# Fitting a nanobody to an acidic site on an archaeal endonuclease

A surface crowded with carboxylates poses an awkward chemical problem. Each is well solvated by water, so a binder that covers it must offer hydrogen bonds or positive charge in return, while still fitting the greasy side chains nearby. This largely helical site, on an endonuclease from a Candidatus Bathyarchaeota archaeon, presented just that mixture.

The target sequence: METSCPSMLYRLLVDEFLDEVPPNEWRRDGKCLDWPAPENATFERIVGAILVQNANWRNNASKAVENLKKMGILEPSKIVETPPTLLKEAIKPAGFTDRKLKTLYEVSKLMISLRLDSLDDPSLRRRLLSVNGIGPETSDTILLYAFNRPVIPVSKYAKRILERFCNIHLKNYLEWQTYIQESIPRDVETYKTFHALLTEFGLKFCTDKPKCNLCPIRADCRYTMKKPMNR

The starting binder, a nanobody (VHH): QVQLQESGGGLVQAGGSLRLSCTTSGFISDIINRSWFRQAPGEEREFVGRISDFRGRTRYADSVKGRFTISRDNAKNTFYLQMNSLKTEDTAVYYCAARTLYPRLRYWGQGTQVTVSS

Folding the sequences together gives this model.
Amino acid sequence: METSCPSMLYRLLVDEFLDEVPPNEWRRDGKCLDWPAPENATFERIVGAILVQNANWRNNASKAVENLKKMGILEPSKIVETPPTLLKEAIKPAGFTDRKLKTLYEVSKLMISLRLDSLDDPSLRRRLLSVNGIGPETSDTILLYAFNRPVIPVSKYAKRILERFCNIHLKNYLEWQTYIQESIPRDVETYKTFHALLTEFGLKFCTDKPKCNLCPIRADCRYTMKKPMNR
Amino acid sequence: QVQLQESGGGLVQAGGSLRLSCTTSGFISDIINRSWFRQAPGEEREFVGRISDFRGRTRYADSVKGRFTISRDNAKNTFYLQMNSLKTEDTAVYYCAARTLYPRLRYWGQGTQVTVSS
């Protein structure tokens, strides 16, 4: 198997993180890097993907999901029946509440009218994209984590890390997605793992001002090879 | 189907040395790393050390650093755990493992007993 730069990055991140103590939101010993909700909680995962937009999962979006769960309304029909003021208060921890509120109603109505799980991948994606407030990344997050379809979401972390580590610059979301997907096995668990590792690595090391002196893979990074390591 | 087989376990006195081997039957393409774990009676399986296929980087649990060394011999499809300065708390069943590109697919050996007597 020929090793592309994203494939090397995947291997290095798996090697560094997957077999040790995982991040707070990941399973220990690398058995599974998945959404922090049960696999059979499809709607909970959809709601989580919407609420986490422009938000921190641990401190913000997860609290909003927990509120909805405690209210017993994590079902499409129950969301639609919930008064806007009550729903808005429940999701307040996630921020952007007016926009997210509208998105939750729209996706819930869609799920009442259509069996999303019965659609093929292009049709499912197209239907999710038709919901106001669901863009390409959120749609692909839902496809991967809620419907177990082999489509990798392209996050800002993925783009930032690959631009630095691989010295690559691509024009649009689809070109980034194709580049990543062609570099690793077409497999749902592999895609979940790489997406999660890119997020974690981007949060801890490869931040906006990168912590290259602490980066465990700096020796193979094209960004650090171009700059002297002073501290 | 790929299988890992440990050998070299046994009884050893504290302060002594022992070398474990893990032989792979067949060829495992796309291995990311090879590792050793151990499990004492009544305890969870714990990480001991790892050697990466890329550049041969090693990493060890704090409890074994400086005493244990992982190496490999690709020609024999075998990797090793050299255990020196053994302590009674090193007594455990030792397992070898190999991690592939597929996150759920990690091959495990059957385990070999290491007993360190005082």

Every structure and every change in binding described here was computed, not measured. Residues are numbered sequentially along each chain, without an antibody scheme. In each round, a script made replacements in the incumbent, the best nanobody so far.

## Round 1: R104G

In the binder's CDR3 loop, Arg104 lay against target Glu189 and formed a salt bridge with it. Computed binding went down when it became glycine. Gly104 kept no stable contact with the target, suggesting that the charge pair was useful in this pose.

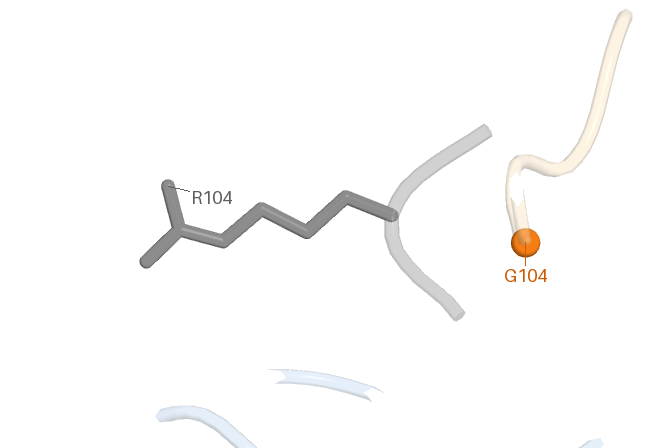
R104G, with the old binder laid onto the new pose: the old side chain is gray and the new residue orange, while target residues, blue in other close-ups, are too distant to be drawn. The close-ups each come from a single predicted structure, whose polar contacts are dashed; a bond that most other predictions lack is treated as absent in the text.

## Round 2: Y102E

Binder Tyr102, also in CDR3, rested on target Pro185 and Asp187. The calculation disfavored its replacement with glutamate. Glu102 put a negative charge near Asp187, and binder Leu101 lost touch with Pro185. Repulsion and the missing ring probably both contributed.

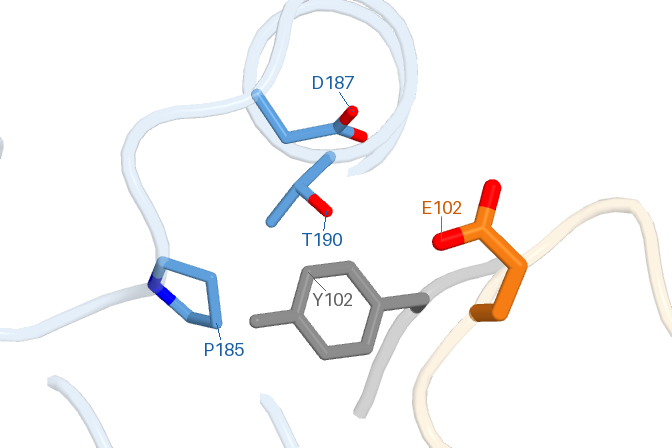
Y102E beside target Pro185, Asp187 and Thr190.

## Round 3: Y102W

The same tyrosine, on target Pro185 and Asp187, next became tryptophan. Computed binding fell. Trp102 reached target Tyr10, Pro185 and Thr190, but the nanobody shifted. In its CDR1, Asp30 lost a salt bridge to target Arg11, and Ile32 left target Val14 and Asp15. The larger ring may have fitted only at the expense of another loop.

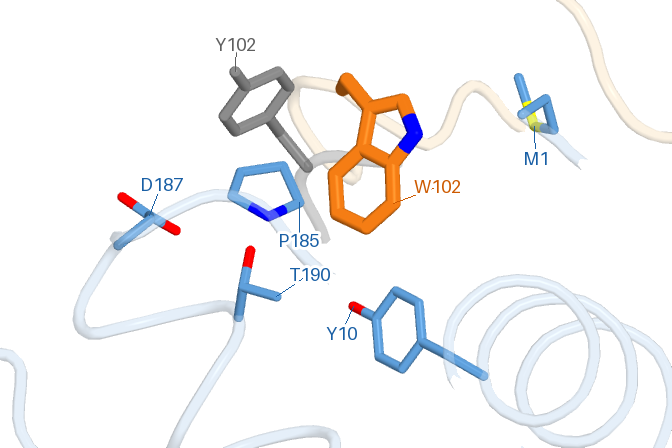
Y102W among target Met1, Tyr10, Pro185, Asp187 and Thr190.

## Round 4: R55G

Glycine replaced Arg55 in the binder's CDR2, which had leaned on target Asp220 and paired with its charge. Computed binding was essentially unchanged, and the incumbent stayed. Gly55 made no lasting contact, while binder Phe54 gained one with target Arg11. The salt bridge may have been worth little, as is common where water competes for the charges.

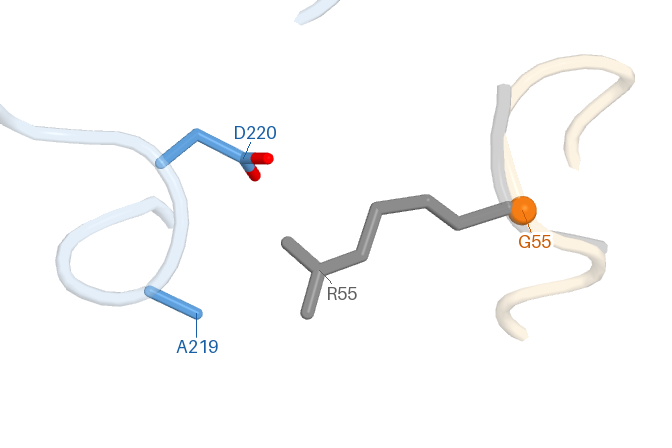
R55G near target Ala219 and Asp220.

## Round 5: N33M, R99Y and R106H

These binder positions all engaged target Asp19. Asn33 hydrogen-bonded to it and to target Asp15, while Arg99 and Arg106 paired with its charge. Arg99 also lay across target Val14 and Leu18, and Arg106 bonded to the backbone of target Asp29.

The combination was strongly disfavored by the calculation. In a shifted pose, Met33 touched target Asp15 and Leu18, Tyr99 touched Leu18, and His106 met target Pro23. Binder Arg50 picked up Asp19, but apparently could not make up for that carboxylate's former partners. No single replacement could be blamed.

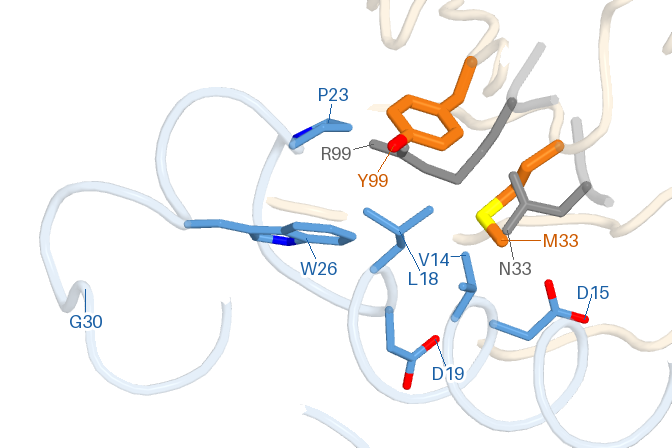
R99Y and N33M with target residues including Asp15, Leu18 and Asp19.

## Round 6: N33R, R50K and S52N

Binder Asn33, Arg50 and Ser52 converged on target Asp15, with Asn33 also reaching target Asp19 and Arg50 target Glu20. Replacing all three sent computed binding sharply down.

Lys50 and Asn52 still bonded to Asp15, and Arg33 found Glu20 and the target backbone at Val14 and Leu18. However, the pose moved, separating binder Asp30 from target Arg11 and binder Arg99 from Leu18. Geometry seemed to matter more than added positive charge.

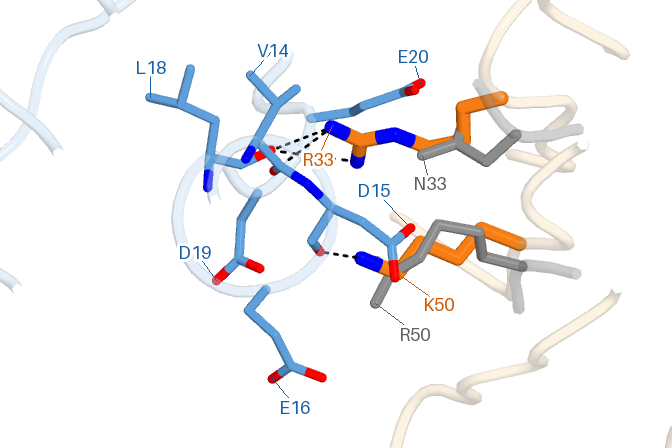
N33R and R50K with target residues including Asp15, Asp19 and Glu20.

## Round 7: R59N

Binder Arg59 formed salt bridges with target Glu16 and Glu20. Asparagine in its place was disfavored by the calculation. Asn59 only grazed those glutamates, and the nanobody moved, again parting its Asp30 from target Arg11. The short, neutral side chain probably lacked the reach and charge to hold this acidic patch.

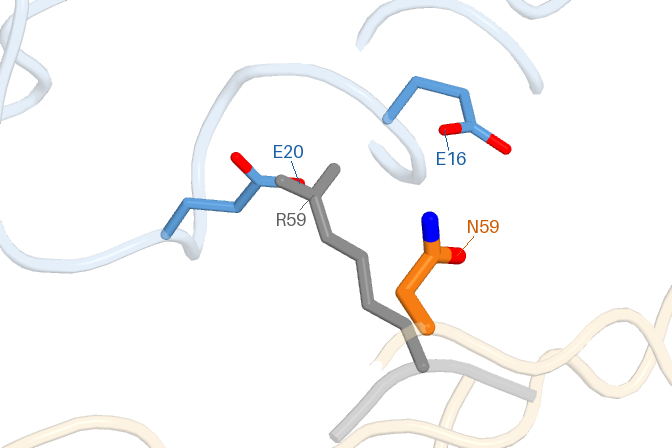
R59N beside target Glu16 and Glu20.

## Round 8: N33S

This time binder Asn33, the hydrogen-bond partner of target Asp15 and Asp19, was replaced alone. With serine, computed binding dropped steeply. The predicted pose was too uncertain for contacts to explain why, though serine may be too short to stand in for the amide.

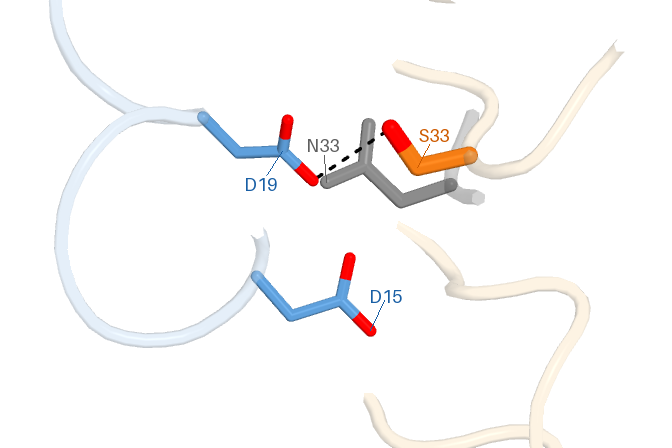
N33S with target Asp15 and Asp19.

## Round 9: I28T, I32V and F54Y

Binder Ile28 had no consistent target contact, Ile32 sat on target Arg11, Val14 and Asp15, and Phe54 lay against target Met8, Leu12 and Asp220. The calculation favored the three replacements together, and this design succeeded the starting nanobody as the incumbent.

Tyr54 stayed on Met8 and Leu12 and hydrogen-bonded to Asp220. Val32 touched only Arg11, and Thr28 remained unengaged. As the pose adjusted, binder Asn33 traded target Asp19 for the backbone of Asp15, and binder Arg50 moved its salt bridge from Asp15 to Asp19. Tyrosine plausibly suited a greasy patch bordered by a carboxylate, but its contribution was not isolated.

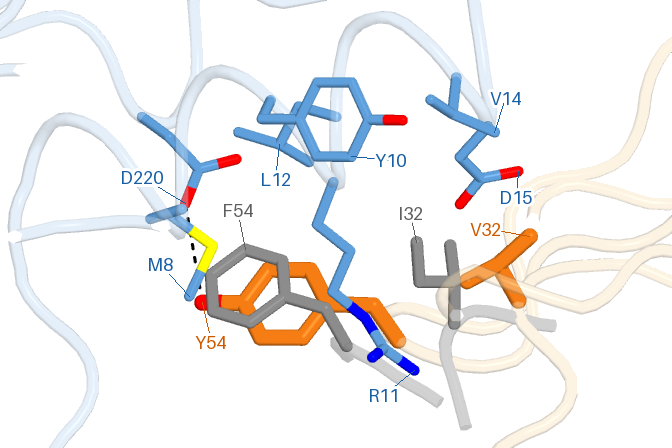
F54Y and I32V with target residues including Met8, Arg11, Leu12 and Asp220.

## Round 10: N33Y, S52G and R59Y

In the new incumbent, Asn33 and Ser52 hydrogen-bonded to target Asp15, and Arg59 paired with target Glu20. Computed binding went far down with these replacements.

Tyr33 bonded to the target backbone at Val14, Leu18 and Asp19, but Gly52 scarcely reached Asp15 and Tyr59 found no stable partner. The pose changed, and binder Tyr54 lost its hydrogen bond to target Asp220. The new backbone bonds apparently could not offset the loss of polar partners for the acidic side chains.

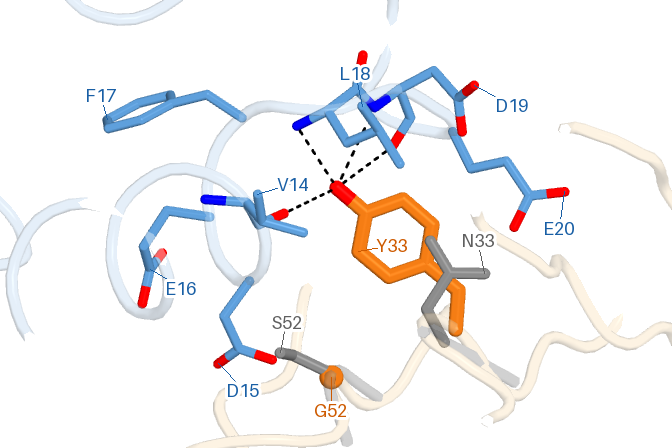
N33Y and S52G, with the old binder laid onto the new pose, beside target Val14 through Glu20.

## Round 11: Y54S, R57W and L105S

Binder Tyr54 spanned target Met8, Leu12 and Asp220, Arg57 formed a salt bridge with target Glu16, and Leu105 rested on target Gly30. The calculation heavily disfavored this set.

Ser54 merely brushed target Arg11, Ser105 hardly met target Gly30 and Lys31, and Trp57 settled on target Ala219. The loss of nonpolar contact and a charge pair was a likely cause, though their shares could not be separated.

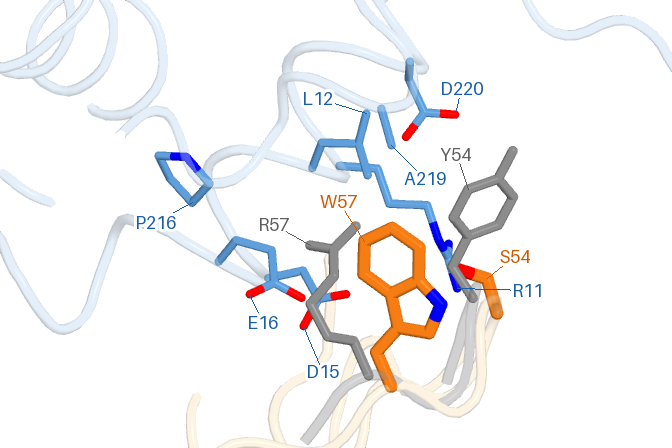
Y54S and R57W with target residues including Arg11, Glu16, Ala219 and Asp220.

## Round 12: V32I, Y54F and L105S

Binder Val32, on target Arg11, and Tyr54, on target Met8, Leu12 and Asp220, returned to their starting identities, while Leu105, on target Gly30, again became serine. The result was a large fall in computed binding.

Ile32 and Phe54 kept those neighbors, but the hydrogen bond to Asp220 disappeared and Ser105 had no steady partner. L105S was shared with the previous round, hinting that the leucine mattered, although both designs also removed Tyr54.

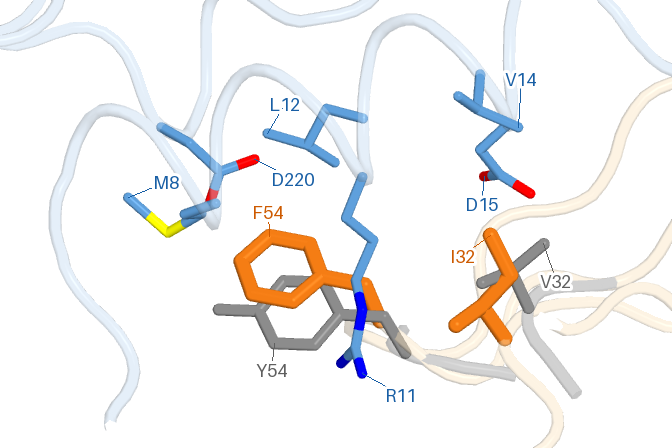
Y54F and V32I with target residues including Met8, Arg11, Leu12 and Asp220.

## Round 13: L101M

Binder Leu101 nestled against target Tyr10, Arg11 and Val14. Methionine there was strongly disfavored by the calculation.

Met101 touched target Tyr10, Arg11 and Pro185, and its backbone bonded to Tyr10. The nanobody shifted, however, taking its Tyr102 off Tyr10 and its Arg50 off target Asp19. Leucine's branched shape may have seated the loop better, but the contacts did not explain so large a drop.

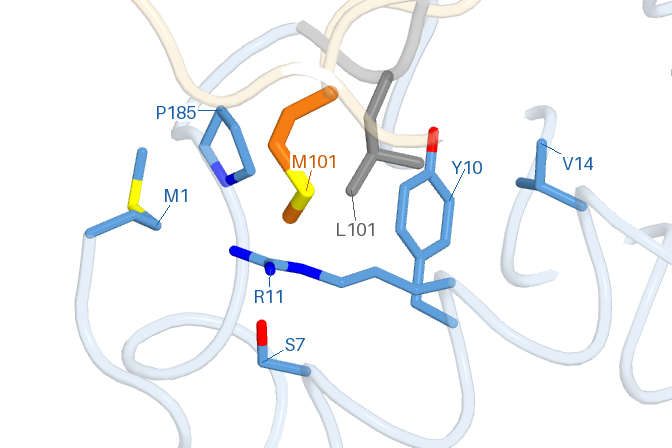
L101M with target residues including Tyr10, Arg11, Val14 and Pro185.

## Round 14: R104G

In this incumbent, Arg104 lay against target Val14, Leu18, Cys32 and Thr193, hydrogen-bonding to the threonine. Computed binding went up when glycine replaced it, and the variant became the incumbent.

Gly104 made only glancing contact, but its neighbors gained. The backbones of binder Leu101 and Pro103 bonded to target Tyr10, and binder Tyr102 reached target Ile184. In round 1, the same replacement had removed a salt bridge to target Glu189. Here the arginine had no such partner and sat in largely nonpolar surroundings, so removing it probably cost little and let CDR3 settle.

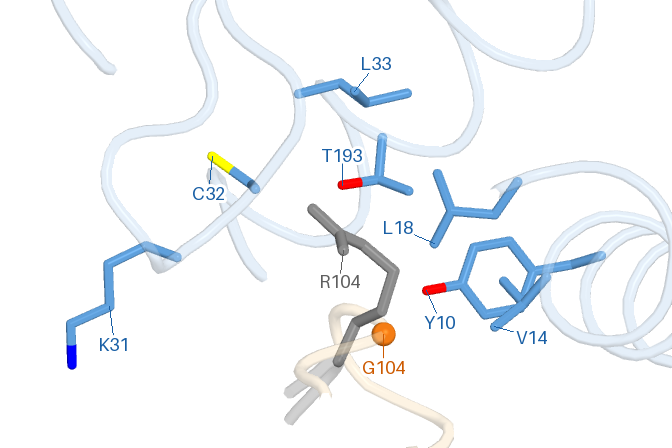
R104G with target residues including Tyr10, Val14, Leu18, Cys32 and Thr193.

## The final design: I28T, I32V, F54Y and R104G

The round 14 design was the best overall, with computed binding far above that of the start and a confidently predicted interface.

Its sequence: QVQLQESGGGLVQAGGSLRLSCTTSGFTSDIVNRSWFRQAPGEEREFVGRISDYRGRTRYADSVKGRFTISRDNAKNTFYLQMNSLKTEDTAVYYCAARTLYPGLRYWGQGTQVTVSS

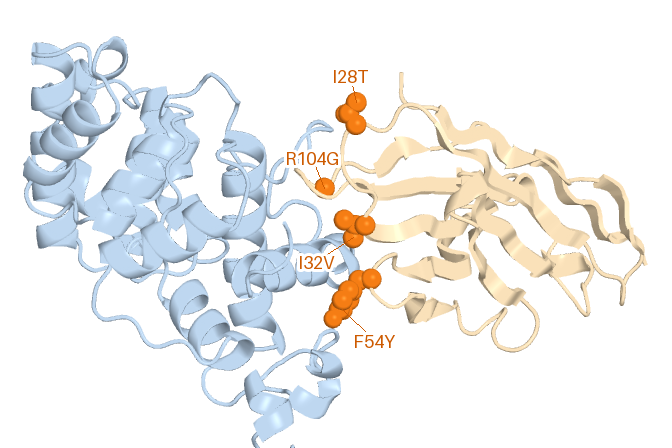
The final complex, with the target pale blue, the binder pale orange and side chains that differ from the start as orange spheres.

## What this target wants from a binder

The predictions favored well-placed polar partners for the target's acidic helix. In the final model, binder Asn33 and Ser52 hydrogen-bonded to target Asp15, binder Arg50 and Arg59 paired with target Glu16, and binder Arg99 and Arg106 with target Asp19. Single replacements supported an amide at position 33 and a long, positive side chain at 59; the others were changed only in groups. Binder Arg55 appeared dispensable in the starting pose.

At the nonpolar patches, the calculation favored particular shapes: leucine at binder position 101 against target Tyr10 and Arg11, and tyrosine at 102 against target Pro185. Binder Tyr54, over target Met8 and Leu12, and Leu105, by the target loop at Gly30 and Lys31, had support only from combined replacements. Glycine at binder position 104 was favored only in the pose where arginine had no salt bridge.

The predictions argued against placing an acid beside target Asp187, enlarging the ring at binder position 102, or disturbing the network around target Asp15 and Asp19. They also showed that a replacement disfavored in one pose can deserve another try once the pose has moved.